Nanobody recognition of the transcriptional activator HlyU

A leucine on a helix of HlyU, a transcriptional activator from Glaciecola, lies at the centre of the site considered here, where CDR1, CDR2 and the framework of a nanobody converge on it. All structures and binding effects described below are predicted by computation, and none is measured in the laboratory.

Target sequence: MDLKKLENSSKEAESLLKTLANSNRLMILCYLIKGPMTVSGLSESLALSQSAVSQHLLRLKQSNIVLVESKGKHAWYRIDSAEVTALMAVIQLIYCRNEEDLL

Starting nanobody: QVQLVESGGGSVQAGGSLRLSCAASGSISDFLYMGWYRQAPGKQRELVAAIVNVGITVYADFVKGRFTISRDNAKNTVYLQMNSLKPEDTAVYYCKALDLYPPPGRPRAEYWGQGTQVTVSS

Co-folded model of the target and the binder:
Amino acid sequence: MDLKKLENSSKEAESLLKTLANSNRLMILCYLIKGPMTVSGLSESLALSQSAVSQHLLRLKQSNIVLVESKGKHAWYRIDSAEVTALMAVIQLIYCRNEEDLL
Amino acid sequence: QVQLVESGGGSVQAGGSLRLSCAASGSISDFLYMGWYRQAPGKQRELVAAIVNVGITVYADFVKGRFTISRDNAKNTVYLQMNSLKPEDTAVYYCKALDLYPPPGRPRAEYWGQGTQVTVSS
């Protein structure tokens, strides 16, 4: 095993985990698993201000976890990583369950 | 469009085993996950087990190693092997699949089977 390669992989994993280590960002990602959402849609779903949601989405975008696409007059955010999508599916199946929470 | 067809339910004595199957048919689709939920009378539908497209499995705490989910990718089929069945496992078991790729501007499609009854007698 190459010790330098293992150390670099560990730092990349640490960076990802630090980005995910926020309850509001995890909740945003739980909703985005279902499909693309706007800032206003996430704001309503999470009972957070649009400015707070936008700051979390910027953090996720800067880490290449989400992508923004314009459709009509709105910006739609979606998860843009197959690996993060699978990870969040696991987290959602464990923690973000209950169909009422998704209404 | 996708149809989920469950089979393998039925009646068994406590301590017995059943194997549920769920075959996806219709339009070709890749799924983010497939899994099993159950609903007993008067209770909410609850996760039993799921398998995510990367092969990670998730089990509800009440499974305690008694059930095993597996997938045959060539057949688009998931199985739930249910061992050491208890009367409290009596429920309608539902297969669920969630599409891997959401259409632009729309939620991921979510598919449910019709349900299959599992009855465990004392």

Residues are numbered sequentially along each chain, without an antibody numbering scheme. The leucine is target Leu93, against which the binder sets Tyr33, Leu47, Ala50 and Val58. Along the same helix, binder Leu32 meets target Thr85 and Ala89, while binder Val52, Val54 and Ile56 cover Ala86 and Val90. In CDR3, Arg108 hydrogen bonds to the backbone of target Ile33 and Lys34. Each round mutates the best design so far, termed the reference.

In round 1, the binder carrying V52I/V58I shows a predicted loss of affinity relative to the reference. These CDR2 valines lie against target Ala86, Val90 and Leu93, and the variant has no reliable pose. The added methyl groups may crowd the helix, although neither mutation can be blamed individually.

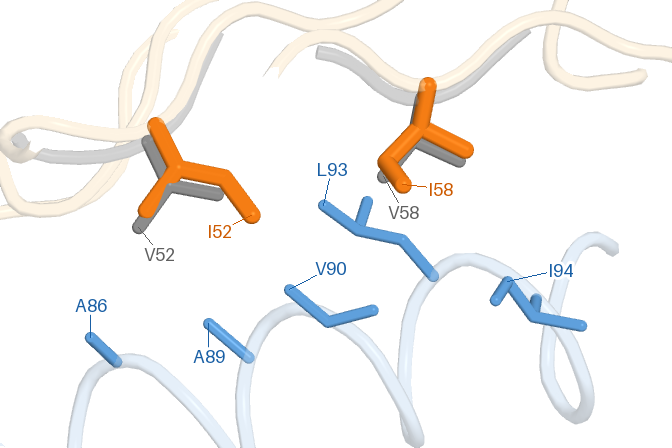
V52I/V58I beside target Ala86, Val90 and Leu93, with old side chains in gray, new ones in orange and target residues in blue. Each close-up shows one of several predicted models, with close polar atoms joined by dashes; the text counts only contacts that most of the models share.

In round 2, P104D is predicted to bind about as well as the reference. Proline and aspartate at this CDR3 position both only graze target Lys71, so the new charge forms no salt bridge. The proline stays.

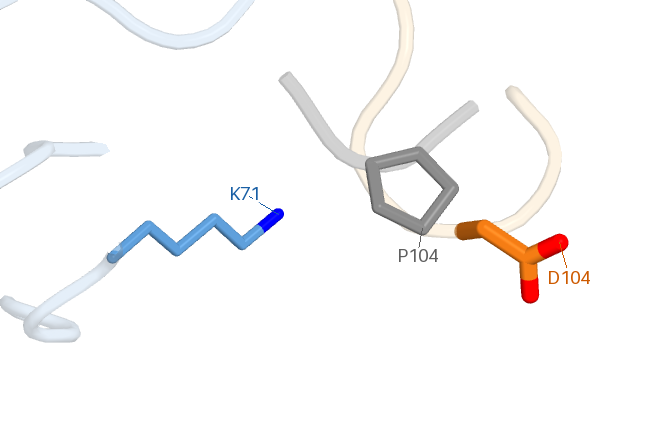
P104D near target Lys71.

In round 3, G105W/R106E confers greatly improved binding in the model and becomes the reference. Binder Gly105 only brushes target Pro36 and Lys71, whereas tryptophan lies against Pro36, Leu67 to Glu69, Lys71 and Trp76 to Arg78, and hydrogen bonds to Glu69. Its broad indole plausibly covers a strand surface that glycine leaves bare. Position 106 remains marginal to target Gly35 and Pro36, while the backbones of binder Leu47 and Tyr59 gain hydrogen bonds to target Arg97. The contacts point to the tryptophan, but this round does not separate the mutations.

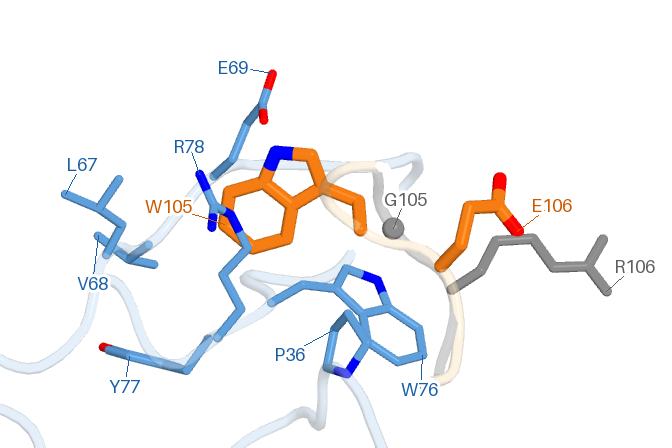
G105W/R106E with target Pro36, Glu69, Trp76 and Arg78, the old binder laid onto the new pose.

In round 4, the L32Q variant is predicted to be a much weaker binder than the reference. The CDR1 leucine rests on target Thr85 and Ala89, and with glutamine no dependable pose emerges. A polar amide is probably costly to bury against these small side chains.

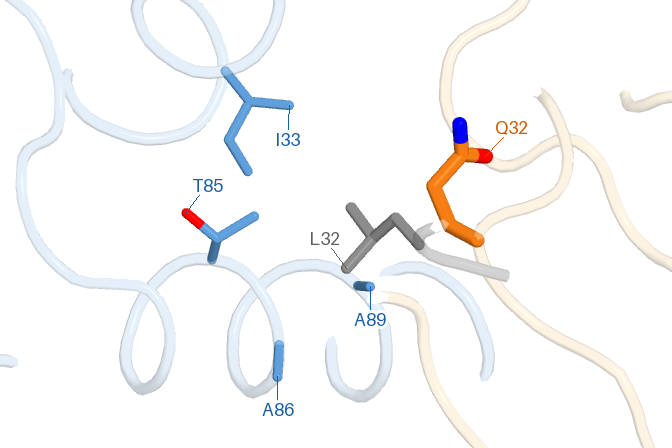
L32Q beside target Ile33, Thr85 and Ala89.

In round 5, the L32R/Y33F variant is dropped, as it is expected to bind far worse. It too lacks a credible pose. Arginine brings charge to the patch that disfavors glutamine, which could suffice as an explanation; the effect of removing the hydroxyl from binder Tyr33, over target Leu93, remains unresolved.

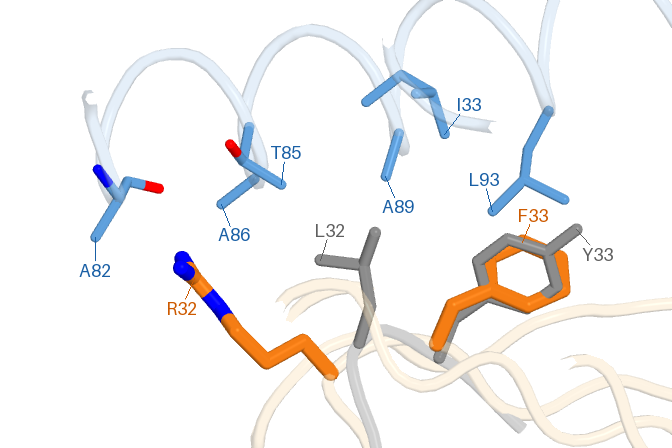
L32R/Y33F near target Thr85, Ala89 and Leu93, the variant laid onto the earlier design's pose.

In round 6, the binder carrying L98V shows a predicted gain in affinity and replaces the reference. This CDR3 leucine scarcely reaches target Ile33, and valine makes no persistent contact, so the contacts do not explain the gain.

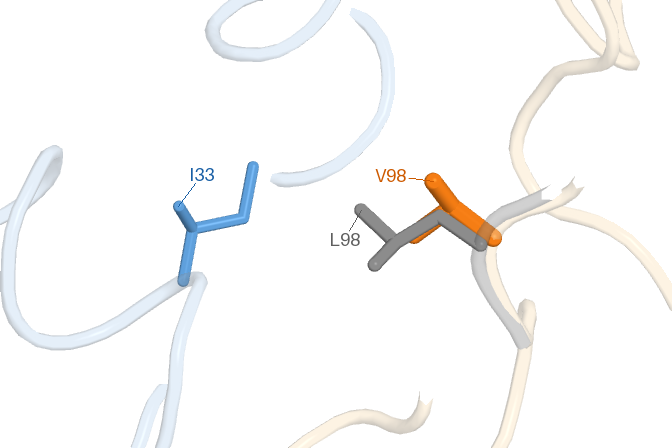
L98V near target Ile33.

In round 7, I56V binds about as well as the reference in the model and is not retained. Both side chains sit against target Val90, suggesting that the extra methyl group of isoleucine adds little.

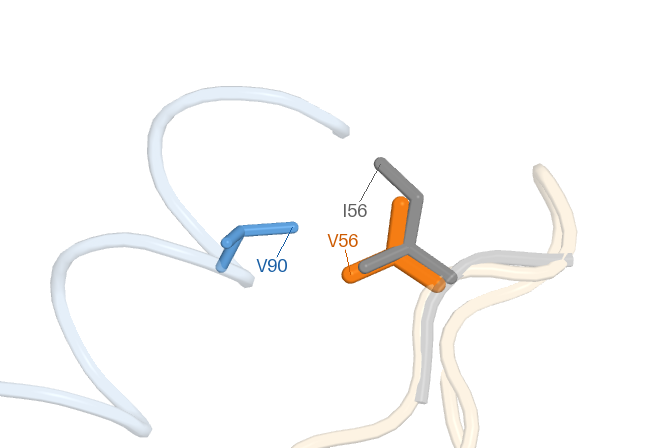
I56V beside target Val90.

In round 8, V54W confers diminished predicted binding and is set aside. The CDR2 valine contacts target Ala86; tryptophan extends to Ala82 and Glu83, and binder Leu32 also reaches Ala86. Wider contact thus brings no benefit, perhaps because the bulky ring fits awkwardly on this part of the helix.

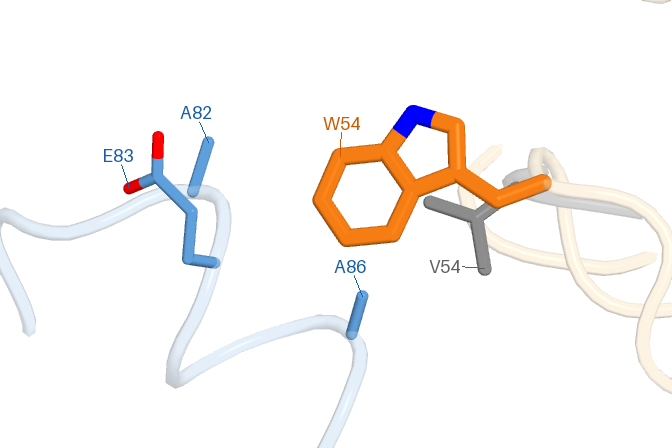
V54W beside target Ala82, Glu83 and Ala86.

In round 9, the V54A/W105G variant is computed to be much the weaker binder. Alanine loses hold of target Ala86, and glycine gives up the strand packing and the hydrogen bond to target Glu69. The lost indole is the likelier cause, though both mutations remove contact.

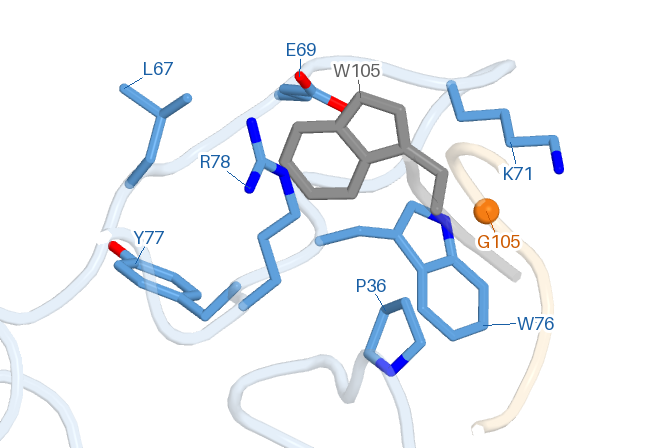
W105G with target Pro36, Glu69, Lys71 and Trp76.

In round 10, the V58I/Y101V/W105E/P107I variant is discarded, with far worse predicted binding. Binder Ile58 preserves the packing on target Leu93 and Ile94, position 101 stays out of contact, and position 107 remains peripheral. The main difference is at binder position 105, where broad aromatic packing shrinks to contact with target Lys71 alone, including a salt bridge.

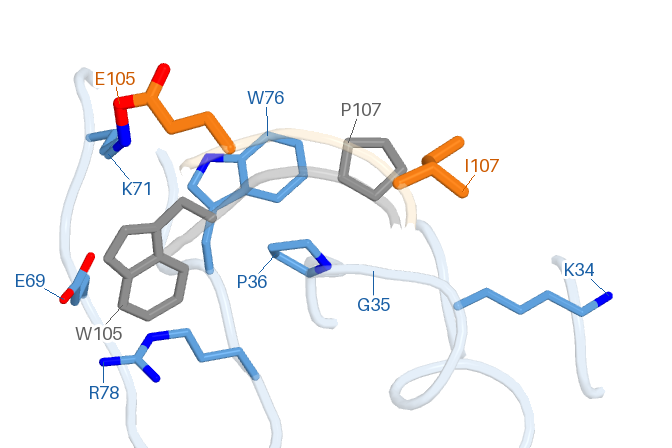
W105E/P107I with target Lys34, Pro36, Lys71 and Trp76.

In round 11, the binder carrying only W105E shows a large predicted loss of affinity, which isolates the importance of the tryptophan. Glutamate again pairs with target Lys71, but an exposed ion pair apparently cannot replace the surface the indole buries. Elsewhere, binder Asp61 loses a salt bridge to target Arg97, and binder Arg45 gains a backbone hydrogen bond to target Glu99. The tryptophan stays.

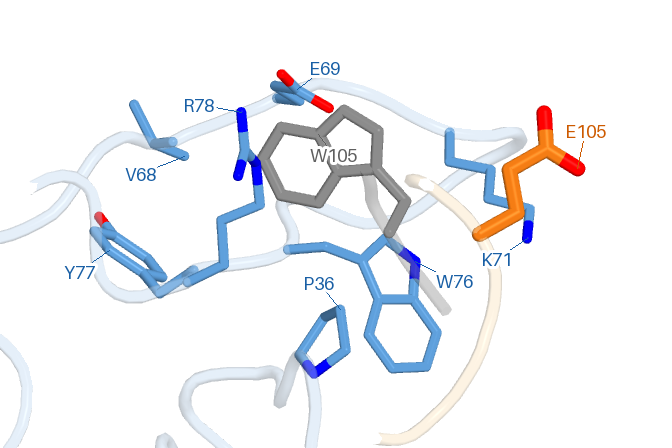
W105E with target Pro36, Glu69, Lys71 and Trp76.

In round 12, Y33G is predicted to bind far worse than the reference. The CDR1 tyrosine covers target Ala89 and Leu93, whereas glycine merely skims Leu103. Binder Leu47 also loses target Leu93 and Arg97, and binder Val58 loses Ile94. New contacts with target Ala86, Leu102 and Leu103 do not compensate, suggesting that the ring helps seat its neighbours on the helix.

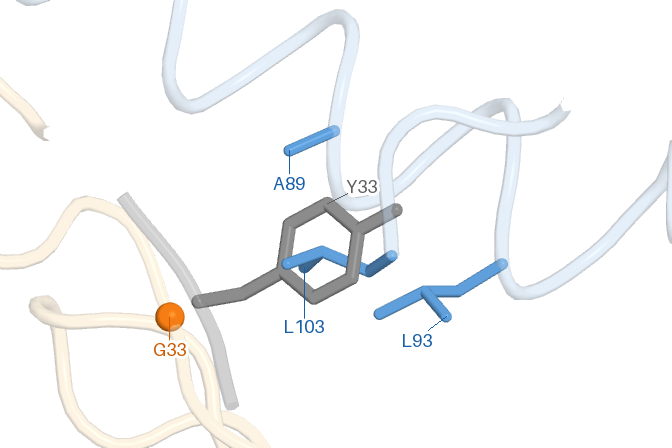
Y33G with target Ala89, Leu93 and Leu103.

In round 13, L32Y/V52I/I56Y/W105Y confers sharply diminished binding in the model and is rejected. No trustworthy pose remains. Larger side chains at binder positions 32, 52 and 56 may crowd target Ala89 and Val90 while tyrosine covers less of the strands, but these effects cannot be disentangled.

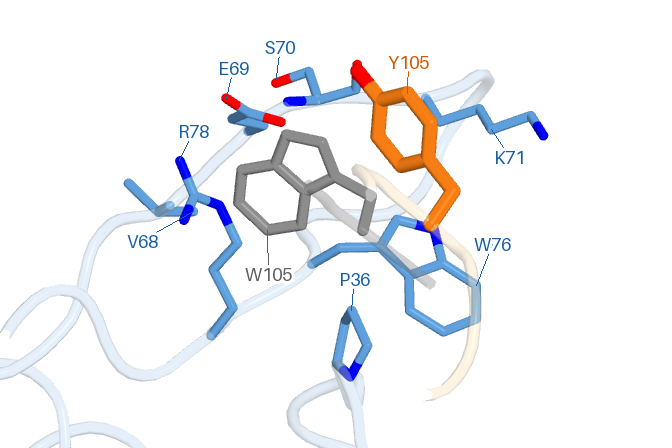
W105Y with target Pro36, Glu69, Lys71 and Trp76.

In round 14, the P104I/W105D variant is expected to be a far weaker binder than the reference. Isoleucine gains packing on target Glu69 and Arg78, but aspartate contacts only Lys71. As with glutamate, the missing indole probably dominates.

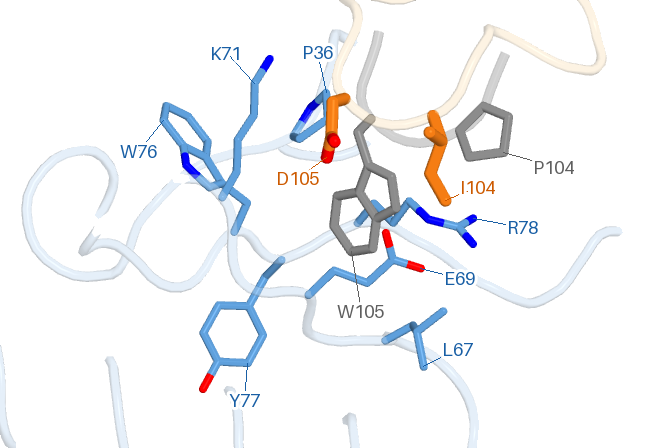
W105D/P104I with target Glu69, Lys71, Trp76 and Arg78.

In round 15, the I56S variant brings no appreciable predicted gain or loss. Serine hardly reaches target Val90, so the packing that isoleucine provides there seems dispensable.

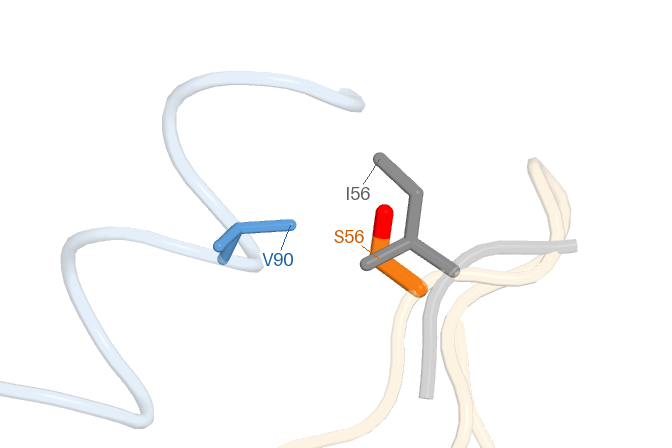
I56S beside target Val90.

In round 16, the binder carrying I56T shows essentially no change in computed affinity. Threonine keeps the contact with target Val90, and the tolerance of both polar and nonpolar residues suggests a partly exposed edge. Isoleucine is retained.

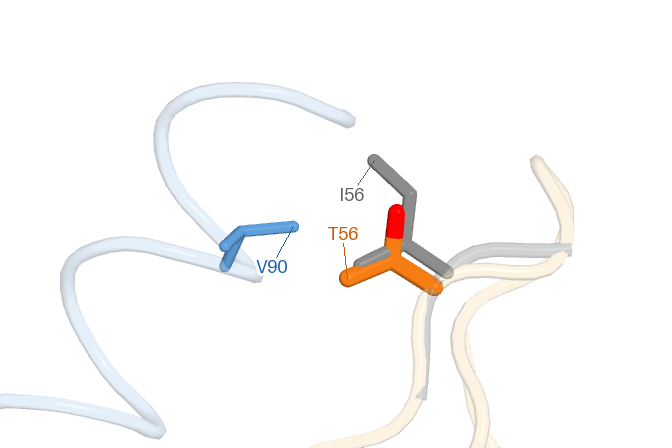
I56T beside target Val90.

In round 17, P104D, now in the presence of Trp105, is again predicted to bind about as well as the reference. Proline has no lasting contact and aspartate only brushes target Arg78, so the reference stands.

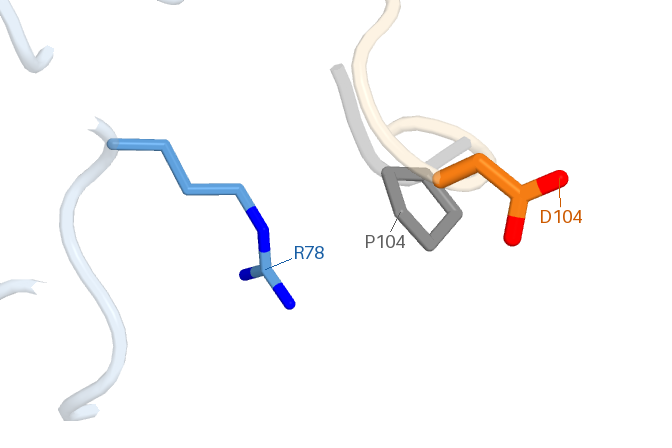
P104D near target Arg78.

In round 18, D30S/M34V/V54T/E110V confers improved predicted binding and is adopted. CDR1 positions 30 and 34 make no stable contact before or after, and threonine loosens the contact with target Ala86, which binder Leu32 now covers. In CDR3, Val110 removes a negative charge from beside target Glu99 and lightly touches Leu103. Binder Tyr33 and Lys96 gain hydrogen bonds to the Leu103 backbone, although Lys96 loses its salt bridge to Glu99 and binder Leu47 its hydrogen bond to Arg97. Relief of repulsion is a plausible cause, but no mutation is isolated.

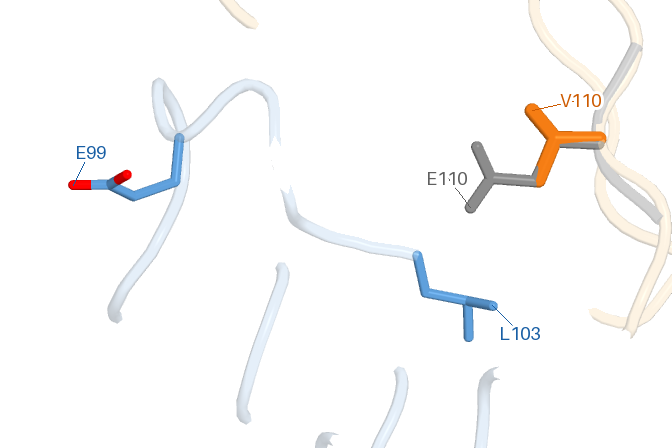
E110V with target Glu99 and Leu103.

This design is the best overall. It carries D30S/M34V/V54T/L98V/G105W/R106E/E110V, has a confidently modelled interface and is predicted to bind far better than the starting nanobody.

Final nanobody: QVQLVESGGGSVQAGGSLRLSCAASGSISSFLYVGWYRQAPGKQRELVAAIVNTGITVYADFVKGRFTISRDNAKNTVYLQMNSLKPEDTAVYYCKAVDLYPPPWEPRAVYWGQGTQVTVSS

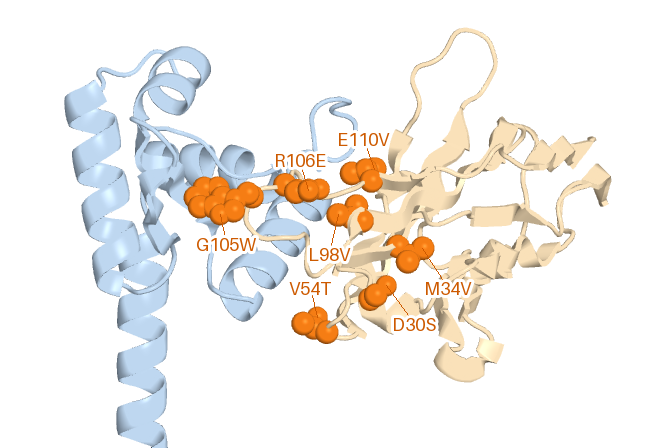
The final complex, with the target in pale blue, the binder in pale orange and side chains that differ from the start as orange spheres.

The predictions favor a binder that covers both the helix and the strands of HlyU. On the helix, they favor a nonpolar leucine at binder position 32 over target Thr85 and Ala89, and a large ring at position 33 over Leu93, flanked by Leu47, Ala50 and the valines at 52 and 58. On the strands, they favor tryptophan at binder position 105, against target Pro36, Glu69, Lys71 and Trp76. The final model also retains binder Arg108 on the backbone of target Ile33 and Lys34 and binder Asp61 paired with target Arg97, though neither is tested by mutation. Valine is preferred to leucine at binder position 98, an uncharged residue at 110 may help, and positions 56 and 104 tolerate the single substitutions tried. The predictions argue against polar or charged residues at 32, glycine at 33, tryptophan at 54, enlarging 52 and 58 together, and trading the indole at 105 for a small or acidic side chain.